# Fitting a nanobody to a pyridoxamine 5'-phosphate oxidase family protein

How can a binder grip a surface that mixes acids, bases and hydrocarbon? Charged groups need polar partners once water is displaced, while nonpolar patches need a matching shape. That is the problem at this site on a pyridoxamine 5'-phosphate oxidase family protein from Micrococcaceae.

The target, possibly a single domain: MSVEITDHMAKVLDEQLAFIATSSSDGAPNIGPKGSIGVLDDTALIYDETTGGQTLDNIQEGSQIVIAVVDRQWKNGYRFTGRAEILDAGDIFDQRVAARKARGKTPQICSVLIHLDDISTFRPV

The starting nanobody: QVQLQESGGGLVQAGDSLRLSCTTSGSTFSIPRMGWFRQAPGEEREFGASIIGPSITNYADSVKGRFTISRDNAKNTVYLQMNSLKAEDTAVYYCAAALVGVKIGDPGAFYWGQGTQVTVSS

The predicted pose of the binder on its target:
Amino acid sequence: MSVEITDHMAKVLDEQLAFIATSSSDGAPNIGPKGSIGVLDDTALIYDETTGGQTLDNIQEGSQIVIAVVDRQWKNGYRFTGRAEILDAGDIFDQRVAARKARGKTPQICSVLIHLDDISTFRPV
Amino acid sequence: QVQLQESGGGLVQAGDSLRLSCTTSGSTFSIPRMGWFRQAPGEEREFGASIIGPSITNYADSVKGRFTISRDNAKNTVYLQMNSLKAEDTAVYYCAAALVGVKIGDPGAFYWGQGTQVTVSS
């Protein structure tokens, strides 16, 4: 069975702020919002790291990535679990640089491609 | 420099169908996200539909079920099939293009066409 992003998941990711969870190699949890998270294709998400920090450190130590987002009406939430690929060159990285430049922003230090392993739903209480 | 050219607008009757086309040029790769926005006189430009890759689609509630976005990458063209047209669909329709991972809610990172007029009379 394959993991695929649906139309509704993409819509929620477009409209809502998503949060990224990672852990350090000794298990300390970290969570923060990432406003640049977007859909790359039906199996992958992407976001940019601009200043670095604990999320990027954890990824460089091999953390899994969990991304959570909830729709505006609190009807559905999605949890995306995946593995990171750090991009600092190449066509996908260059496209993210160009997208940031179009918004008047300097290049990111890297982009993080998230290869999805699992997608689950949850209902808010 | 990504360039977009819309075509297919015109005057139609309520209930009719119309297909808009948008051709891209000036890029060495397929544009990851394409979309259609529209602007009625005196109103702000509003989202209509978008497509990421071949099949991930998103529609505004006002057009869902009546409009279908699709694309043909071999022709560098995106289409908007508009069925069951209503007077309130009268607007200038703009094609938009976005790079990898750019969200619908970030229009400052889009490339835009010149627009094509669609007028729906009863």
């Amino acid at each position: 069975m394959s993991v695929e992003i649906t139309d509704h998941m993409a819509k929620v990711l477009d409209e809502q702020l998503a949060f990224i969870a990672t852990s350090s190699s000794d298990g300390a949890p970290n969570i923060g919002p990432k406003g640049s998270i977007g859909v790359l294709d039906d199996t992958a998400l992407i976001y940019d790291e601009t200043t670095g920090g604990q999320t990027l450190d954890n990824i460089q130590e091999g953390s899994q990535i969990v991304i959570a987002v909830v729709d505006r009406q609190w009807k559905n939430g999605y949890r995306f679990t995946g593995r990171a690929e750090i991009l600092d060159a190449g066509d996908i990285f260059d496209q993210r640089v160009a997208a940031r430049k179009a918004r008047g922003k300097t290049p990111q230090i890297c982009s993080v491609l998230i290869h999805l392993d699992d997608i689950s739903t949850f209902r808010p209480v | 420099q990504v360039q977009l050219q819309e075509s297919g607008g015109g005057l139609v009757q309520a209930g009719d169908s119309l297909r808009l086309s948008c051709t891209t040029s000036g890029s060495t790769f397929s544009i990851p996200r394409m979309g259609w926005f529209r602007q009625a006189p005196g109103e702000e430009r509003e989202f209509g539909a978008s497509i990421i890759g071949p099949s991930i689609t998103n529609y505004a509630d006002s057009v869902k079920g009546r409009f279908t976005i699709s694309r043909d990458n071999a022709k560098n063209t995106v289409y908007l099939q508009m069925n069951s047209l209503k007077a309130e669909d009268t607007a200038v329709y703009y094609c938009a293009a976005a790079l990898v991972g750019v969200k619908i809610g970030d229009p400052g990172a889009f490339y835009w066409g010149q627009g094509t007029q669609v007028t729906v009379s009863s």

All structures and binding effects here are computed, and none is measured. Each round makes replacements in the template, the best nanobody so far, and is compared with it. Numbering is sequential along each chain, and CDR1, CDR2 and CDR3 are the nanobody's binding loops.

## Round 1: p.Leu99Met and p.Asp106Trp

What do methionine and tryptophan do in CDR3?

Prediction: Binding is much weaker, and no reliable pose emerges. In the template, Leu99 rests against target helix residues Gln95, Ala98 and Ala99, while Asp106 forms a salt bridge with target Arg103. Tryptophan cannot supply that charge, but either replacement could be responsible.

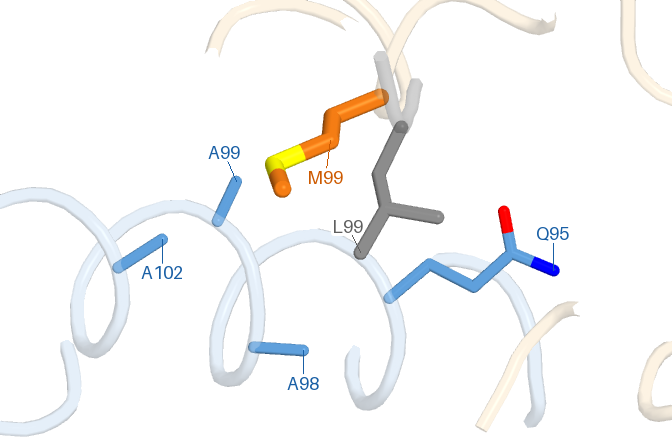
p.Leu99Met near target Gln95, Ala98 and Ala99, with the old side chain gray, the new one orange and target residues blue. Each close-up shows one of several predicted models, with close polar atoms joined by dashes; a bond that most other predictions lack is treated as absent in the text.

## Round 2: p.Val100Ala

Does it matter if this CDR3 valine shrinks?

Prediction: The replacement is expected to hurt. Alanine keeps the backbone hydrogen bonds to target Gln95 and Arg96 but loses valine's reach to the nonpolar strand residues Leu40 and Ile46. Contacts with target Lys11, Asp14 and Ile37 also lapse, suggesting a looser fit in this template.

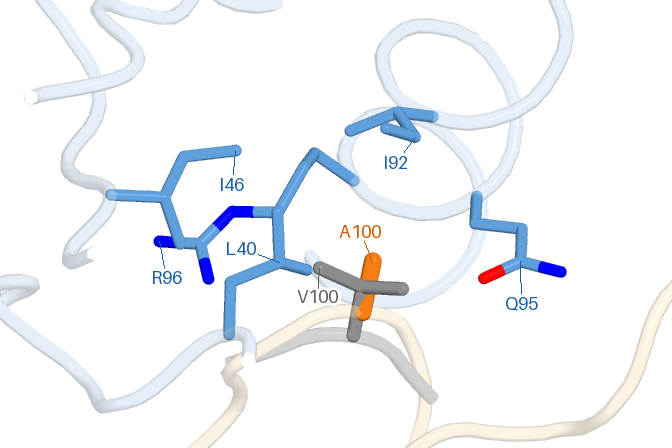
p.Val100Ala beside target Leu40, Ile46, Gln95 and Arg96.

## Round 3: p.Leu99Ile and p.Gly101Ala

How does CDR3 respond to a shifted branch and an added methyl group?

Prediction: The variant scores far below the template, with no dependable placement. Isoleucine reshapes the side chain lying along the target helix, and alanine adds bulk where Gly101's backbone hydrogen-bonds to target Arg96. Their effects cannot be separated.

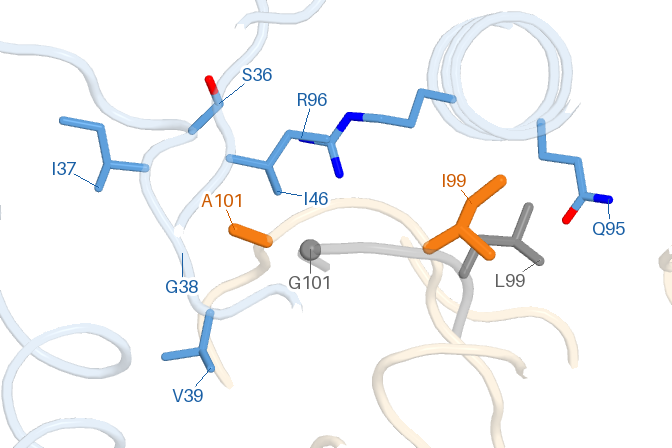
p.Leu99Ile and p.Gly101Ala near target Gly38, Val39, Gln95 and Arg96.

## Round 4: p.Asn58Lys and p.Val100Trp

What follows from a positive charge in CDR2 and a large ring in CDR3?

Prediction: This is a far poorer predicted binder, and its pose is unresolved. The new lysine may repel target Lys11, which Asn58 touches. Tryptophan may also overfill valine's space beside target Leu40 and Ile46.

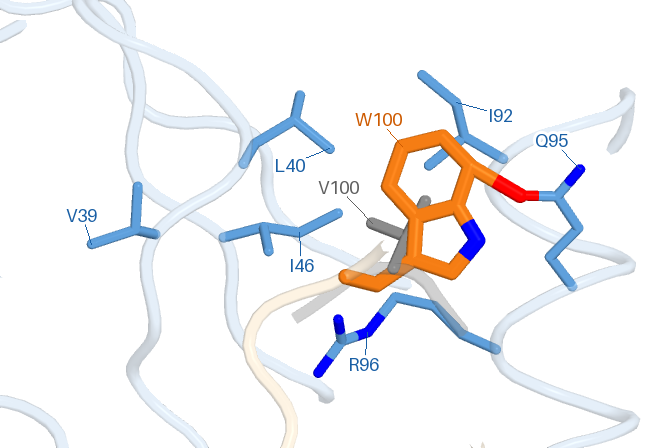
p.Val100Trp among target Leu40, Ile46, Ile92 and Gln95.

## Round 5: p.Asn58Tyr

How does an aromatic side chain fare at this CDR2 position?

Prediction: The variant is predicted to bind better and becomes the template. Where asparagine meets only target Lys11, tyrosine spans helix residues Ala10, Lys11 and Asp14 and hydrogen-bonds to Asp14. A broad ring with a polar tip seems to suit this mixed surface, outweighing lost hydrogen bonds from binder Thr57 to Asp7 and binder Lys103 to Ile37.

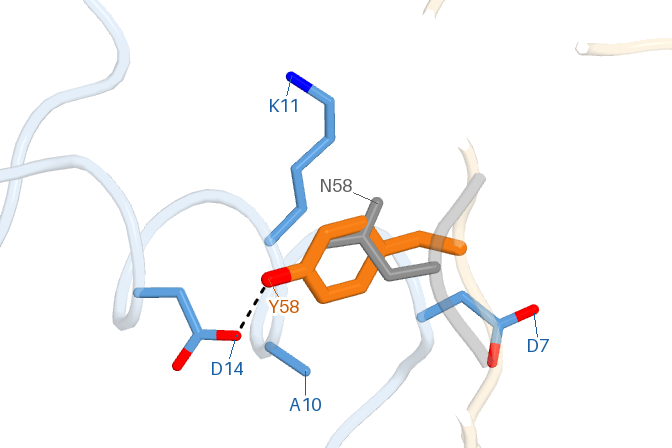
p.Asn58Tyr beside target Ala10, Lys11 and Asp14.

## Round 6: p.Phe29Asn

What happens when a CDR1 ring becomes a small amide?

Prediction: Binding is essentially unchanged, so the template stays. Phenylalanine leans on target Gln95, whereas asparagine only grazes Asp91. The ring's contact apparently contributes little.

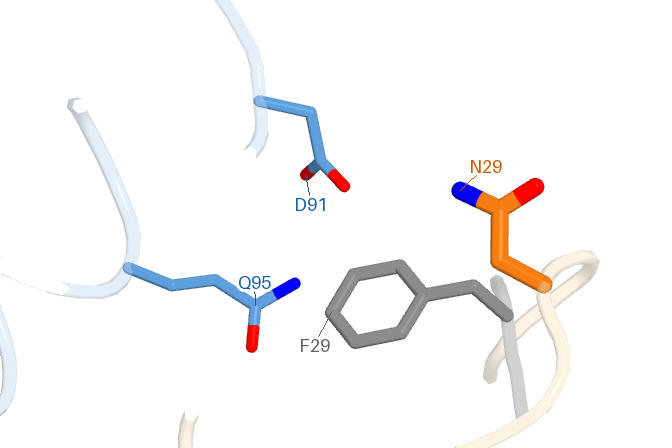
p.Phe29Asn near target Asp91 and Gln95.

## Round 7: p.Ile52Leu and p.Ile104Lys

What comes of replacing an isoleucine in both CDR2 and CDR3?

Prediction: The pair is expected to hurt greatly. Residue 52 leaves target Val39 for Ala10 and Asp14, and binder Tyr58 loses Ala10. Lys104 stays against Asp14, adding a backbone hydrogen bond but no salt bridge. New contacts with target Asp7 and Glu15 seemingly fail to repay the disturbed nonpolar fit.

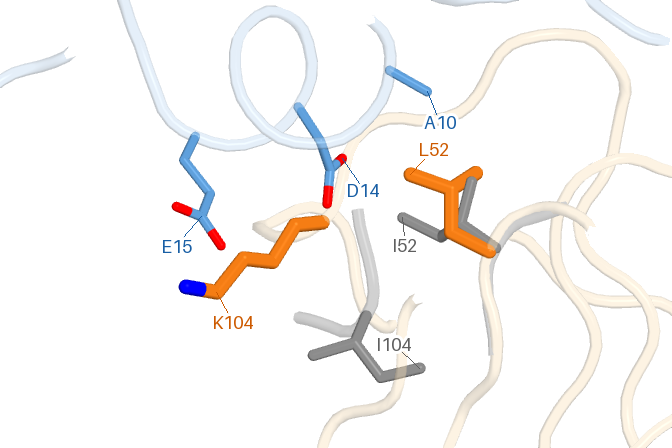
p.Ile52Leu and p.Ile104Lys near target Ala10, Asp14 and Glu15, with the old binder laid onto the new pose.

## Round 8: p.Gly101Glu

How does an acid fare in place of this CDR3 glycine?

Prediction: Binding is far weaker, with no credible pose. Glutamate might seem a natural partner for target Arg96, but glycine meets that residue through its backbone. A side chain probably crowds the neighbouring target strand or strains the loop.

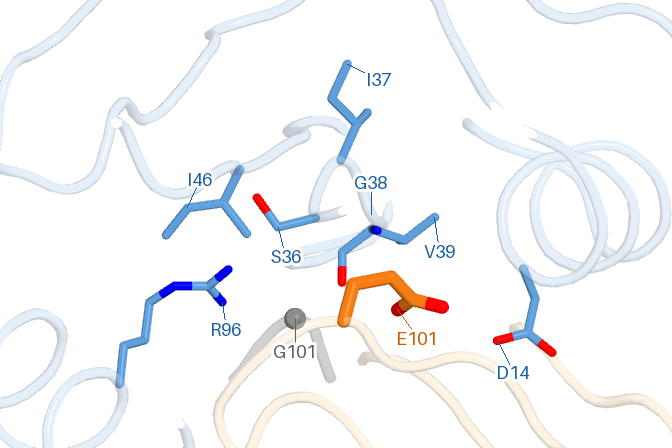
p.Gly101Glu near target Gly38, Val39, Ile46 and Arg96.

## Round 9: p.Gly53Ser and p.Ala109Gly

What if CDR2 loses a glycine while CDR3 gains one?

Prediction: The variant scores above the template and replaces it. Ser53 brushes target Asp41 and Asp42, where glycine has no steady contact. Gly109 skims Ala99 and Ala102 but loses alanine's faint touch on Arg103. Binder Pro54 now meets target Asp42, and Pro107 meets Arg103, so the loops may settle differently. Neither replacement can be credited alone.

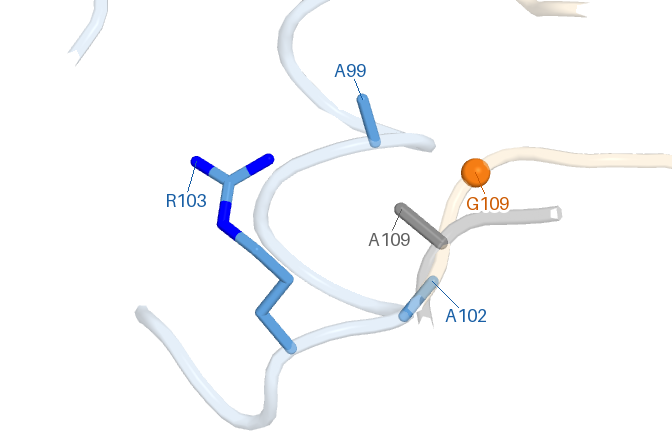
p.Ala109Gly near target Ala99, Ala102 and Arg103.

## Round 10: p.Gly101Val and p.Gly109Pro

What is the effect of giving these CDR3 glycines side chains?

Prediction: The variant is predicted to bind much worse and finds no convincing pose. Valine adds bulk at the backbone contact with target Arg96, echoing the other replacements of Gly101. Proline could also distort the loop near target Ala99 and Ala102.

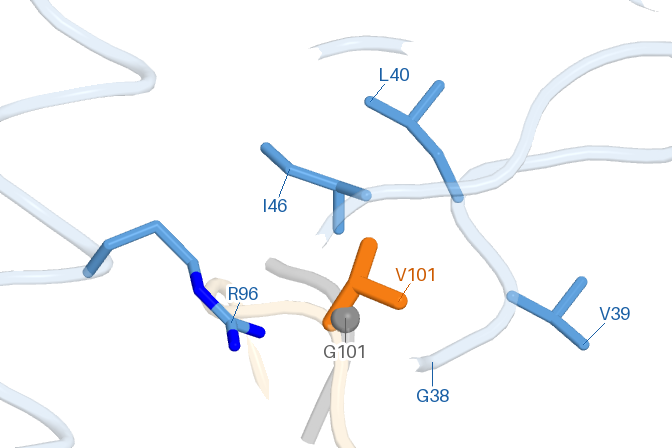
p.Gly101Val near target Gly38, Val39 and Arg96, with the variant laid onto the earlier pose.

## Round 11: p.Val100Ala

What does this CDR3 alanine do in the current template?

Prediction: It scores about level, and valine stays. Contact with target Leu40 disappears, while the backbone bonds to Gln95 and Arg96 survive. Binder Ile52 gains target Asp41, and Pro107 loses Arg103. Set beside round 2, this suggests that valine's value depends on the rest of the interface.

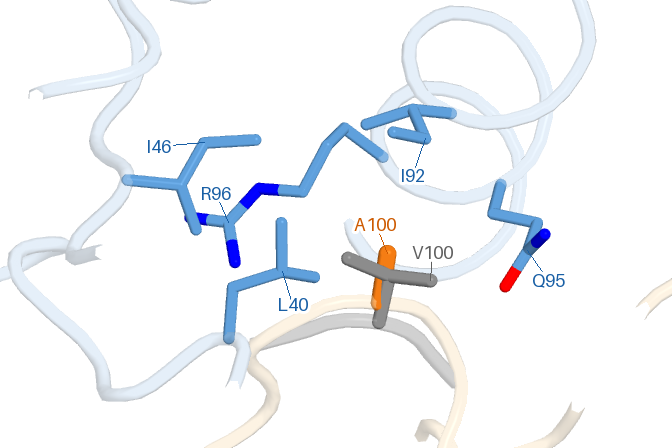
p.Val100Ala beside target Leu40, Ile92, Gln95 and Arg96.

## Round 12: p.Pro32Tyr

What does tyrosine do in place of this CDR1 proline?

Prediction: It makes a much poorer predicted binder, without a trustworthy pose. Proline only grazes target Leu40, so lost contact explains little. Tyrosine may be too large, or the loop may need proline's rigidity.

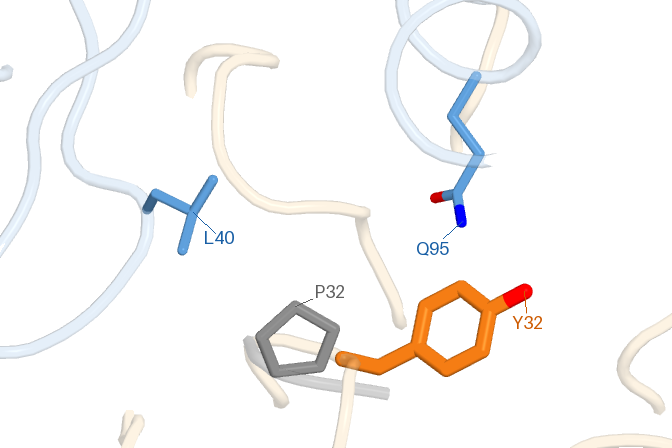
p.Pro32Tyr near target Leu40 and Gln95, with the variant laid onto the earlier pose.

## Round 13: p.Arg33Ala and p.Ile56Asp

What if CDR1 gives up a base and CDR2 acquires an acid?

Prediction: Binding is much weaker, and the placement is uncertain. Alanine cannot keep Arg33's salt bridge to target Asp14. Aspartate brings negative charge where Ile56 lies against target Ile5 and Asp42, inviting repulsion. Either could account for the loss.

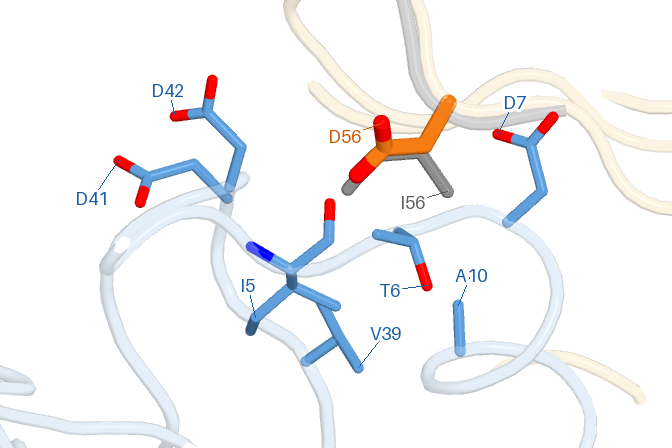
p.Ile56Asp near target Ile5, Asp7 and Asp42, with the variant laid onto the earlier pose.

## Round 14: p.Pro32Tyr and p.Tyr58Asn

How does the CDR1 tyrosine fare when CDR2 regains its asparagine?

Prediction: The combination scores far below the template and yields no reliable pose. It removes the ring spanning target Ala10, Lys11 and Asp14, although p.Pro32Tyr alone already causes a large drop.

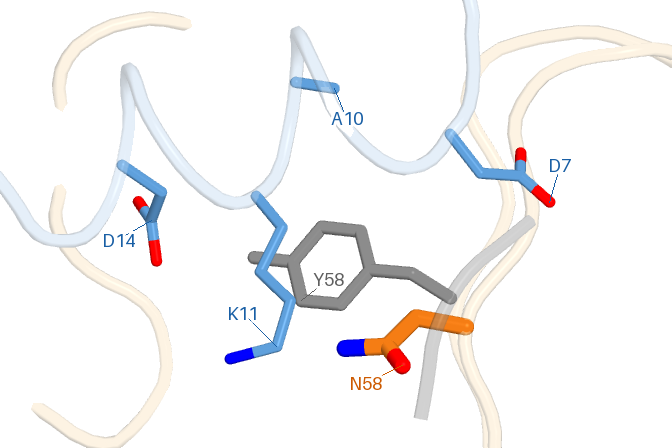
p.Tyr58Asn beside target Ala10, Lys11 and Asp14.

## Round 15: p.Tyr58Asn

And what does that CDR2 reversal do by itself?

Prediction: It is expected to hurt. Asparagine only brushes target Lys11 and Asp14, losing Ala10 and the hydrogen bond to Asp14. Binder Pro107 leaves target Arg103, and Thr57 regains a bond to Asp7. As in round 5, tyrosine's coverage appears more valuable than that bond.

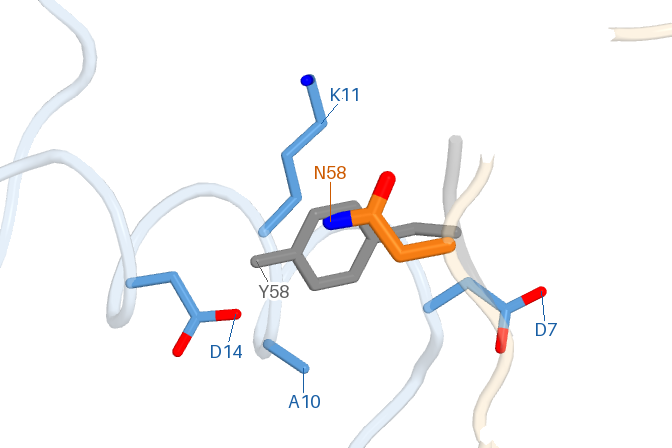
p.Tyr58Asn near target Asp7, Ala10, Lys11 and Asp14.

## Round 16: p.Ile52Tyr

What does a ring do at this other CDR2 position?

Prediction: The variant is predicted to bind far worse. Tyrosine still touches target Val39, and although binder Pro107 loses Arg103, hydrogen bonds appear from Thr57 to target Asp7 and Ile104 to Asp14. These contacts do not explain the drop, though isoleucine's shape may simply fit better.

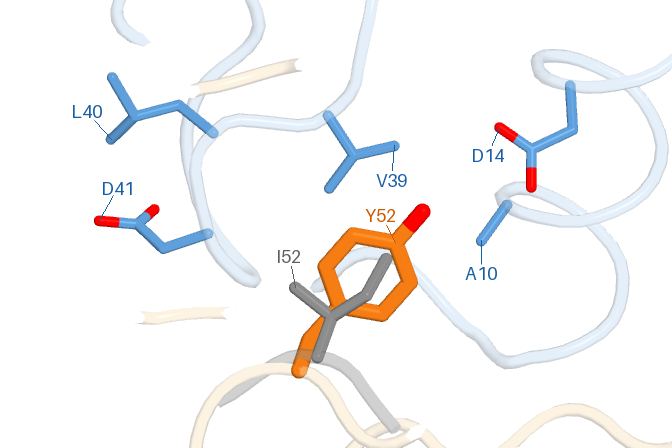
p.Ile52Tyr near target Ala10, Asp14 and Val39.

## Round 17: p.Ser27Ala and p.Pro107Arg

What follows from alanine in CDR1 and arginine in CDR3?

Prediction: The result is a better predicted binder and becomes the template. Residue 27 has no lasting target contact before or after, and Arg107 gives up proline's contact with target Arg103 without finding another. The contacts leave the gain unexplained, and neither replacement is tested alone.

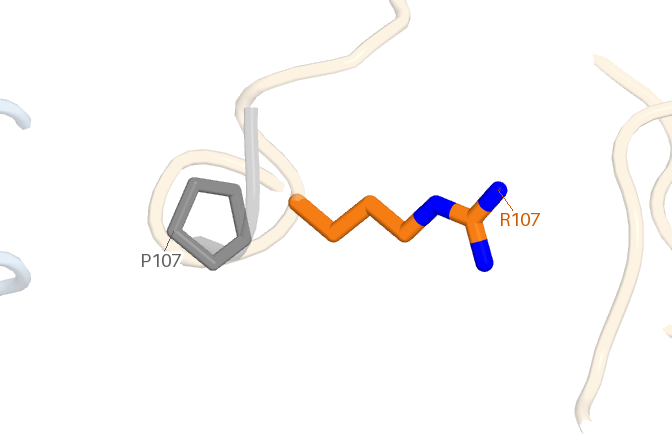
p.Pro107Arg with the old binder laid onto the new pose and no target residue close enough to draw.

## Round 18: p.Pro54Arg and p.Val100Ala

How does a CDR2 arginine combine with the CDR3 alanine?

Prediction: Binding is far weaker, and the pose shifts. Where proline touches target Asp42, Arg54 forms salt bridges with Asp7 and Asp42. Ala100, however, trades target Leu40 and Ile92 for Val39 and loses the backbone bond to Gln95. Binder Ile56, Tyr58 and Leu99 also shed contacts. The new charge pairs apparently cannot offset the altered fit, whichever replacement drives it.

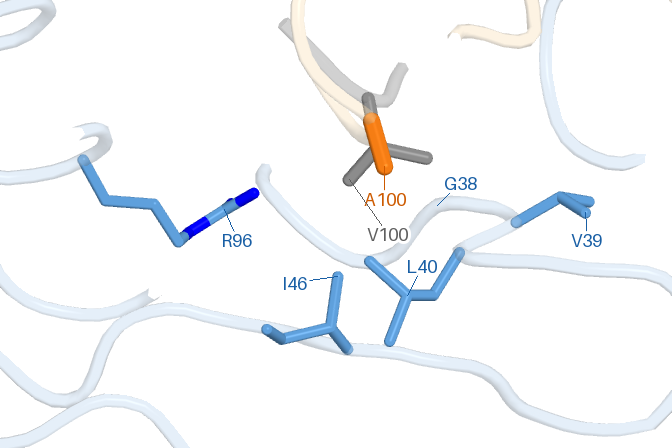
p.Val100Ala near target Val39, Leu40 and Arg96, with the old binder laid onto the new pose.

## The resulting nanobody

The best design comes from round 17 and carries p.Ser27Ala, p.Gly53Ser, p.Asn58Tyr, p.Pro107Arg and p.Ala109Gly. It is predicted to bind far better than the starting nanobody, with a confidently modelled interface.

Its sequence: QVQLQESGGGLVQAGDSLRLSCTTSGATFSIPRMGWFRQAPGEEREFGASIISPSITYYADSVKGRFTISRDNAKNTVYLQMNSLKAEDTAVYYCAAALVGVKIGDRGGFYWGQGTQVTVSS

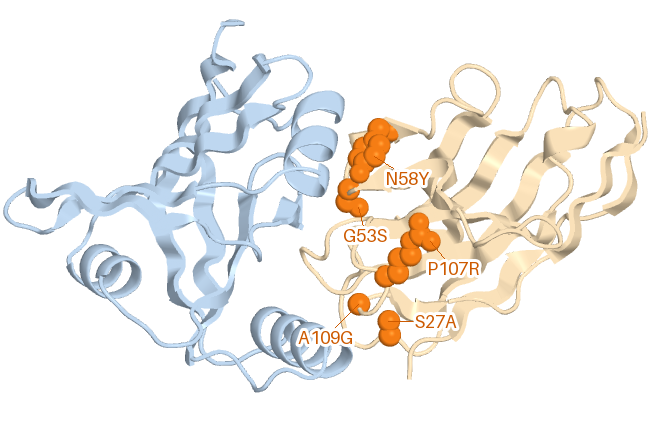
The final complex, with the target pale blue, the binder pale orange and side chains that differ from the start as orange spheres.

## What this target wants

The predictions favor tyrosine at binder position 58, covering target Ala10 and Lys11 and hydrogen-bonding to Asp14. In CDR3 they favor Leu99 along the helix and a compact Val100 against target Leu40 and Ile92, though alanine is tolerated in one template. Position 101 appears to need glycine, whose backbone joins that of Val100 in bonding to target Arg96.

Around this core, the favored design keeps binder Ile52 against target Val39, Ile56 against Ile5, and Lys103 and Ile104 against Asp14. Salt bridges link binder Arg33 to target Asp14 and binder Asp106 to target Arg103, although neither is tested alone. Binder position 29 accepts a ring or a small amide.

The predictions argue against a side chain at position 101, tyrosine at 32 or 52 and, less certainly, great bulk at 100 or an acid at 56. Extra hydrogen bonds and salt bridges appear to be worth little when they come at the expense of shape.